# Shaping a nanobody against a UPF0235 protein

A methionine sits in a loop at the heart of this binding site, beside a patch of hydrophobic helix residues. It belongs to our target, UPF0235 protein C00003105_00029 from an unclassified member of the ANME-2 cluster. The binder is a 121-residue nanobody. All structures and binding changes here come from computation, not measurement.

Target sequence: MTITDAVKKSSNGVIIDLEVIPESKNVKIISGYNPWRKRITVKLTQPPQKGKANKQLINELSKILMVSESDITLISGQTSHKKTVLIKGMDVKQVLDLLKVFCYE

Starting nanobody: QVQLQESGGGLVQAGGSLRLSCAASGRTFNIKAMGWFRQAPGTEREFVAAILAAGGVTYYADSVKGRFTISIDKAKNTVYLQMNSLKPEDTAVYYCAAILRGPNGGFSRYWGQGTQVTVSS

Numbering runs sequentially along each chain, without an antibody scheme. Every substitution is in the binder, which meets the target through its framework and three variable loops, CDR1 to CDR3.

## 1. Gly106Leu

Can we order Gly106Leu without worrying about losing binding?

Result: No, predicted binding drops sharply. In CDR3, Gly106 only grazes the target's Val27 and Glu60, and with leucine no reliable binding pose emerges. The loop may need glycine's small size or backbone freedom.

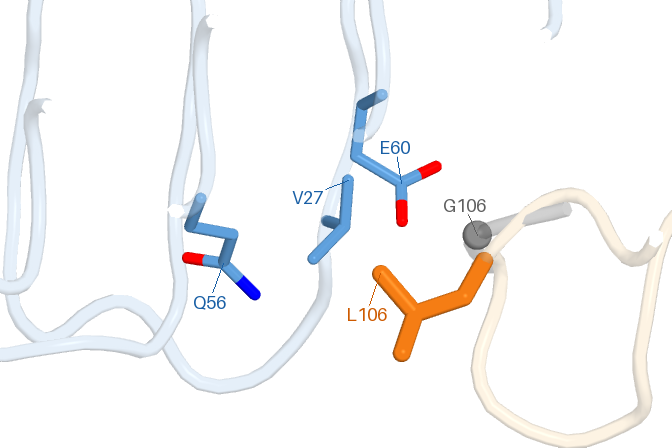
Gly106Leu near target Val27, Gln56 and Glu60, with the old residue gray, the new orange and the target's residues blue. These views use one predicted model apiece and draw its polar contacts as dashes; the discussion ignores those that don't recur across predictions.

## 2. Arg101Glu, Gly106Asn and Arg109Lys

Is this triple CDR3 variant an improvement over the running best?

Result: No, it is predicted to be a large step backward. Arg101 normally hydrogen-bonds to the target's Phe102 backbone and forms a salt bridge with its Glu105, while Arg109 bonds to target Ser62 and rests against Lys63. The variant cannot be placed with confidence. Charge repulsion from Glu105 or the loss of glycine could be responsible.

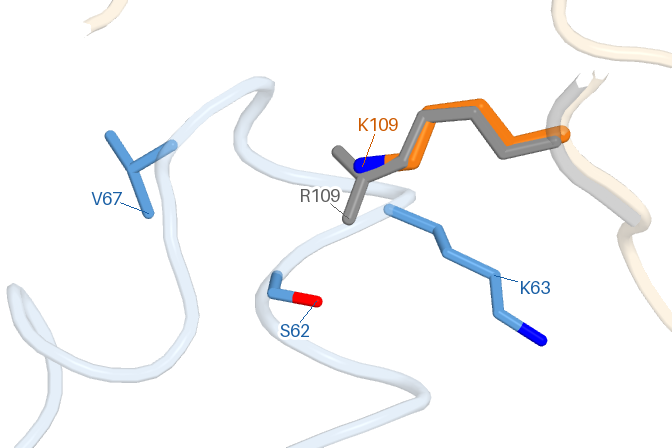
Arg109Lys, overlaid on the earlier pose, with target Ser62, Lys63 and Val67.

## 3. Gly102Asp, Gly106Thr and Arg109Glu

If we made these three CDR3 substitutions, would binding suffer?

Result: Yes, modelled binding suffers badly. Gly102 has no stable contact to lose, whereas Arg109 engages target Ser62 and Lys63. Again the pose is uncertain. All three variants so far replace Gly106, which makes it a suspect, though this one does not isolate it.

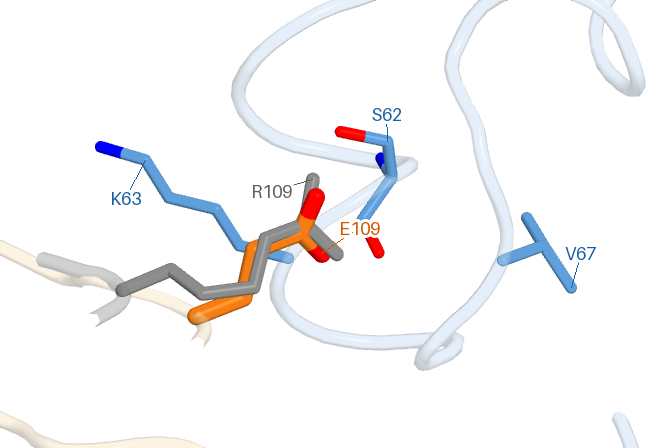
Arg109Glu beside target Ser62, Lys63 and Val67.

## 4. Arg101Tyr and Phe107Lys

Can we safely order this CDR3 pair?

Result: No, binding likely falls steeply, so the starting design remains the running best. Phe107 lies against target Lys63, Ile64 and Phe102, a largely nonpolar surface where a charge is probably costly. Tyrosine also cannot keep Arg101's salt bridge. With no dependable pose, both explanations remain inferences.

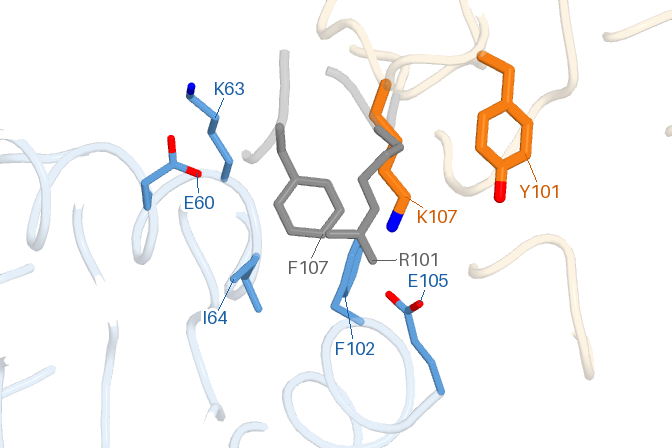
Phe107Lys and Arg101Tyr, overlaid on the earlier pose, with target Glu60, Lys63, Ile64, Phe102 and Glu105.

## 5. Tyr59Arg

Does Tyr59Arg, in CDR2, improve on the running best?

Result: Yes, it is a predicted improvement, and we carry it forward. Tyrosine leans on target Gln94 and Leu98. Arginine instead lies along Met90 and hydrogen-bonds to the backbone of Leu65 and Met66, the central methionine. Its long reach and multiple donors probably suit the carbonyl oxygens of this target loop.

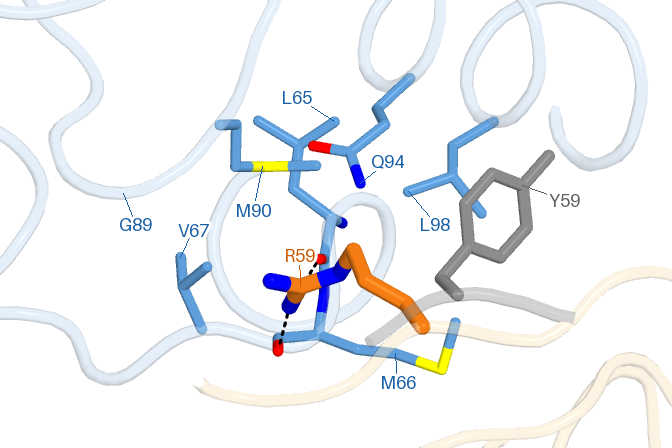
Tyr59Arg among target Leu65, Met66, Met90, Gln94 and Leu98.

## 6. Phe107Ile

If we made Phe107Ile, would binding suffer?

Result: Yes, binding is expected to weaken. Isoleucine still meets target Lys63, Ile64 and Phe102, but the backbone hydrogen bond to Glu60 disappears. So do the bonds from binder Asn104 to target Val27 and from binder Arg109 to target Ser62. New packing elsewhere apparently does not compensate.

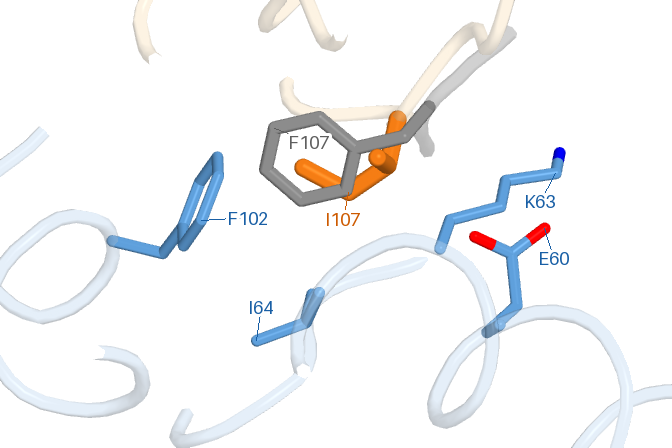
Phe107Ile with target Glu60, Lys63, Ile64 and Phe102.

## 7. Leu52Ile and Ala97Pro

Can we order these two without fear of losing binding?

Result: Yes, predicted binding improves, and both stay. In CDR2, Ile52 covers target Leu98 and Val101 as leucine does. In CDR3, Pro97 brushes target Met66 where alanine has no lasting contact, although binder Arg109 loses its bond to Ser62. Proline may stiffen the base of the loop, but we cannot credit either substitution alone.

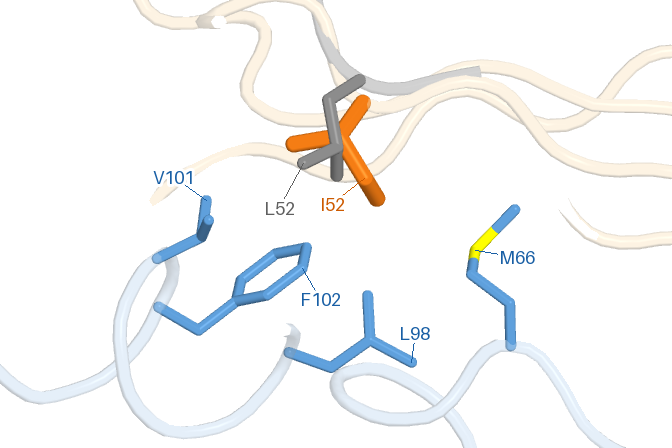
Leu52Ile with target Met66, Leu98, Val101 and Phe102.

## 8. Arg101Gln

Is Arg101Gln an improvement over the running best?

Result: No, it is a large computed setback. Arginine hydrogen-bonds to the target's Phe102 backbone, whereas glutamine only skims Phe102 and Glu105. Farther off, binder Arg45 loses its bond to target Ser68, and binder Arg59 trades target Leu65 for Gly89. The cost may therefore be spread across the interface.

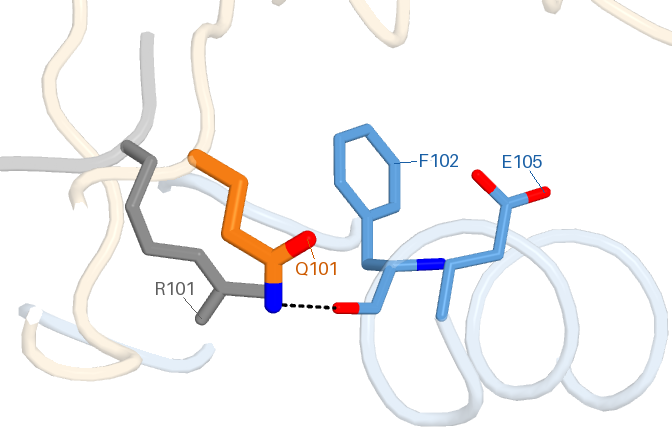
Arg101Gln beside target Phe102 and Glu105.

## 9. Gly102Asp

Would binding suffer with Gly102Asp alone?

Result: Yes, predicted binding suffers greatly. Neither residue makes a steady contact with the target, so contacts do not explain the loss. Perhaps CDR3 needs a backbone shape here that glycine adopts more easily.

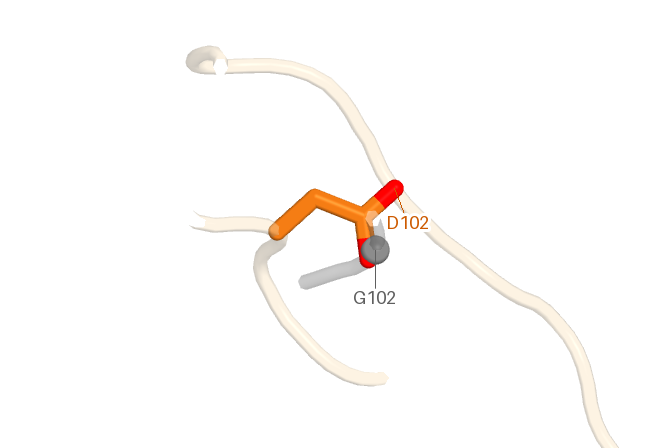
Gly102Asp, with no target residue near enough to be drawn.

## 10. Val57Thr, Ile99Val and Phe107Val

Can we order this trio and expect to keep binding?

Result: Yes, modelled binding improves, and all three join the running best. Thr57 in CDR2 gains a light touch on target Asp97. In CDR3, Val99 retains target Lys63, Met66 and Phe102, while Val107 keeps its packing against Ile64 and Phe102 but loses the Glu60 bond.

Binder Lys32 and Arg101 both gain contact with target Val101, though some other contacts go. Smaller side chains may let the nanobody settle differently, but the individual contributions are unknown.

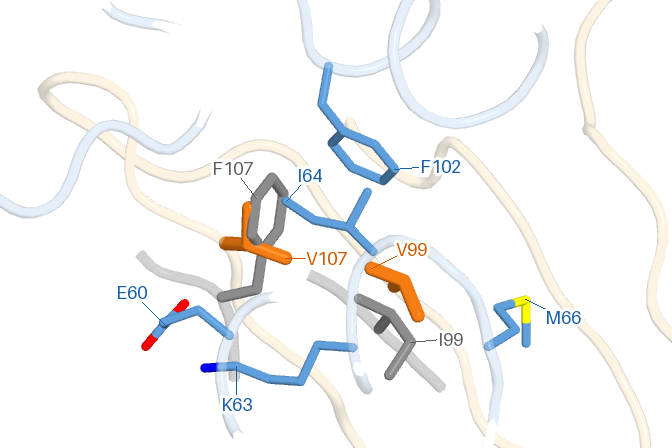
Phe107Val and Ile99Val with target Glu60, Lys63, Ile64, Met66 and Phe102.

## 11. Ala33Thr

Is Ala33Thr, in CDR1, better than the running best?

Result: Yes, it is a computed improvement, and we keep it. Alanine touches target Met66, while threonine meets target Phe102, and framework Phe47 regains contact with Met66. The slightly larger side chain plausibly fills this hydrophobic patch better.

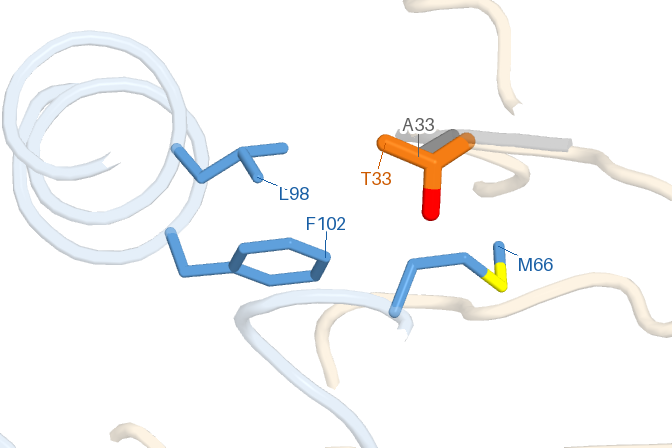
Ala33Thr with target Met66, Leu98 and Phe102.

## 12. Arg101Pro

If we made Arg101Pro, would binding suffer?

Result: No, it is predicted to hold about steady, though the running best keeps arginine. Proline gives up the hydrogen bond to target Phe102 and the salt bridge with Glu105. Meanwhile, backbone bonds return between binder Asn104 and target Val27, and between binder Val107 and target Glu60. Proline may compensate through loop shape in a way glutamine cannot.

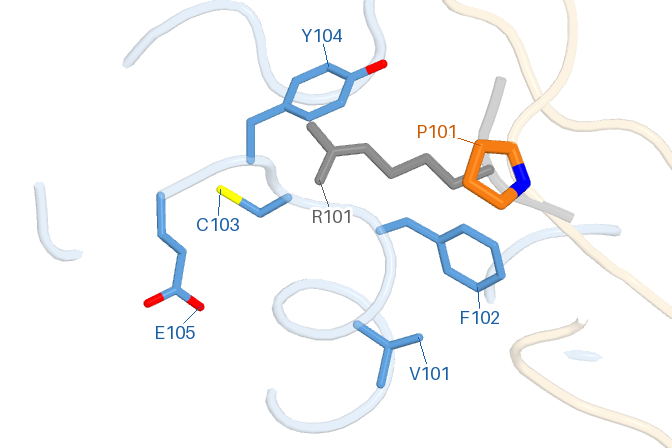
Arg101Pro alongside the target stretch from Val101 to Glu105.

## 13. Ile52Leu and Val99Ile

Can we order these two reversions without worry?

Result: No, predicted binding drops. Leu52 holds target Leu98 but misses Val101, while Ile99 has the same partners as valine. Binder Thr33 shifts from target Phe102 to Met66, and framework Glu44 and Arg45 lose their bonds to target Ser70 and Ser68. Small shape changes seem to travel, though we cannot say which substitution is responsible.

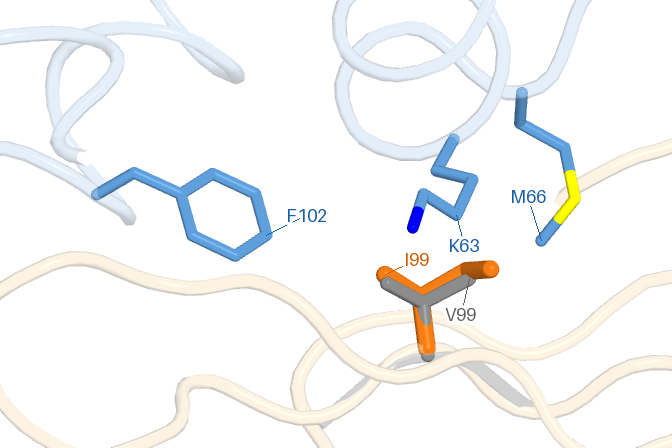
Val99Ile with target Lys63, Met66 and Phe102.

## 14. Gly35Ala and Val107Thr

Is this variant an improvement over the running best?

Result: No, it is modelled as a major step backward. Ala35 in CDR1 presses on target Met66, which glycine hardly reaches, and framework Phe37 loses Met66 and Val67. Thr107 gains hydrogen bonds to target Glu60 and Lys63 but leaves Ile64 and Phe102. Crowding at the methionine, lost hydrophobic packing, or both could explain it.

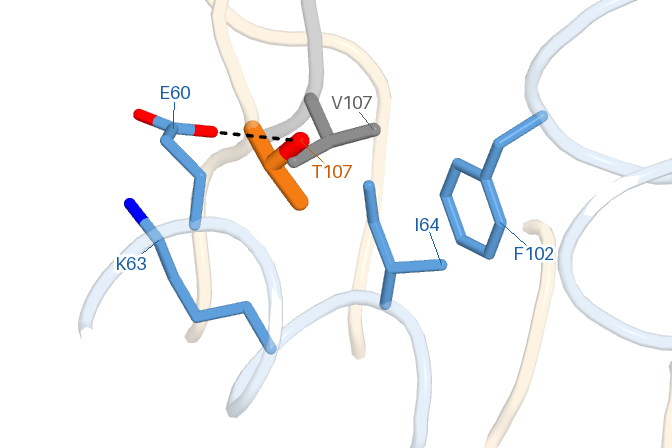
Val107Thr with target Glu60, Lys63, Ile64 and Phe102.

## 15. Pro97Leu and Asn104Asp

Would binding suffer with these two CDR3 substitutions?

Result: Yes, it is expected to decline. Leu97 contacts target Met66 as proline does, while Asp104 exchanges asparagine's packing against target Asn26 for glancing contact with Asn26 and Val27. These small differences explain little, but lost rigidity or the added charge may matter.

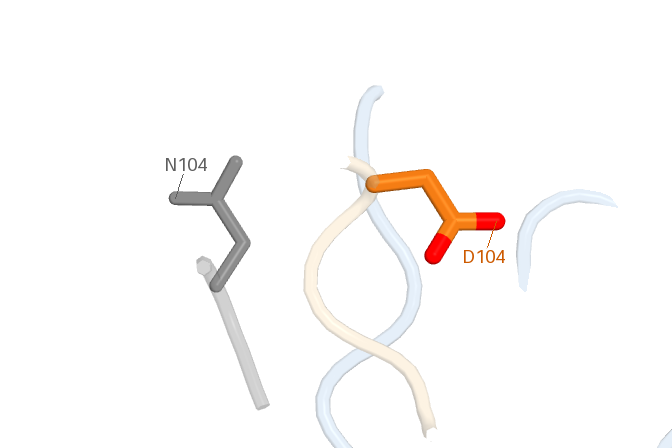
Asn104Asp, with the old binder overlaid on the new pose and no target residue close enough to draw.

## 16. Arg59Tyr and Arg109Asp

Can we order this pair without sacrificing binding?

Result: No, computed binding falls. Tyr59 hydrogen-bonds to target Asp97 but lacks arginine's bonds to the Leu65 and Met66 backbone. Asp109 still rests on target Lys63, while binder Thr33 and Pro97 lose packing. Variant 5 suggests that removing Arg59 contributes, although Asp109 may too.

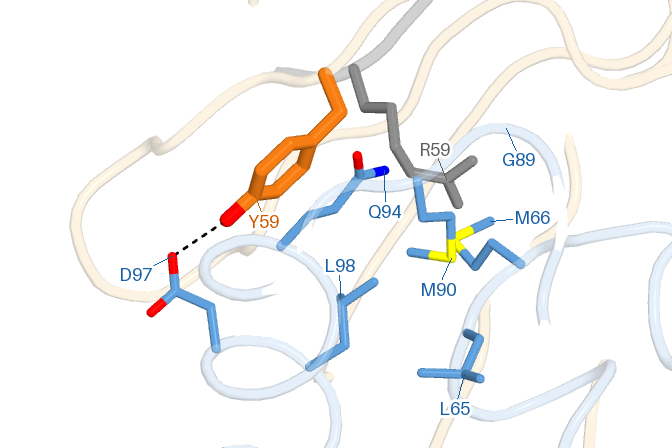
Arg59Tyr among target Leu65, Met66, Met90, Gln94 and Asp97.

## What this target wants from a binder

The best design overall is variant 11, predicted to bind far better than the start, with a confidently modelled interface. It carries Ala33Thr, Leu52Ile, Val57Thr, Tyr59Arg, Ala97Pro, Ile99Val and Phe107Val.

Final nanobody: QVQLQESGGGLVQAGGSLRLSCAASGRTFNIKTMGWFRQAPGTEREFVAAIIAAGGTTRYADSVKGRFTISIDKAKNTVYLQMNSLKPEDTAVYYCPAVLRGPNGGVSRYWGQGTQVTVSS

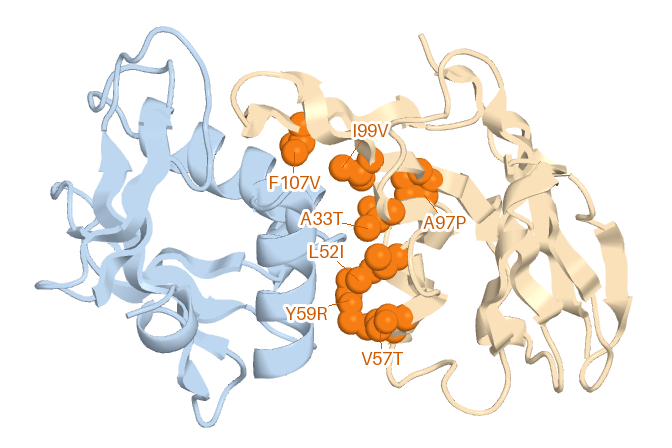
The final complex, with the target pale blue, the binder pale orange and the side chains changed from the start as orange spheres.

The predictions favor close nonpolar packing around two target residues. Met66 is surrounded by binder Phe37, Phe47, Ala50, Pro97 and Val99. Phe102 and its neighbors Ile64, Leu98 and Val101 suit compact, branched side chains, namely binder Thr33, Ile52, Val99 and Val107, although only Thr33 is tested alone.

Around that core, they favor a long hydrogen-bond donor, Arg59, reaching the target's Leu65 and Met66 backbone, with framework Glu44 and Arg45 holding target Ser70 and Ser68. At binder position 101, arginine and proline fare about equally, while glutamine fares poorly.

They also favor keeping the binder's Gly102 and Gly106, however little these touch the target. More tentatively, since the evidence comes from combined substitutions, they argue against enlarging binder Gly35 or putting a polar or charged side chain at position 107.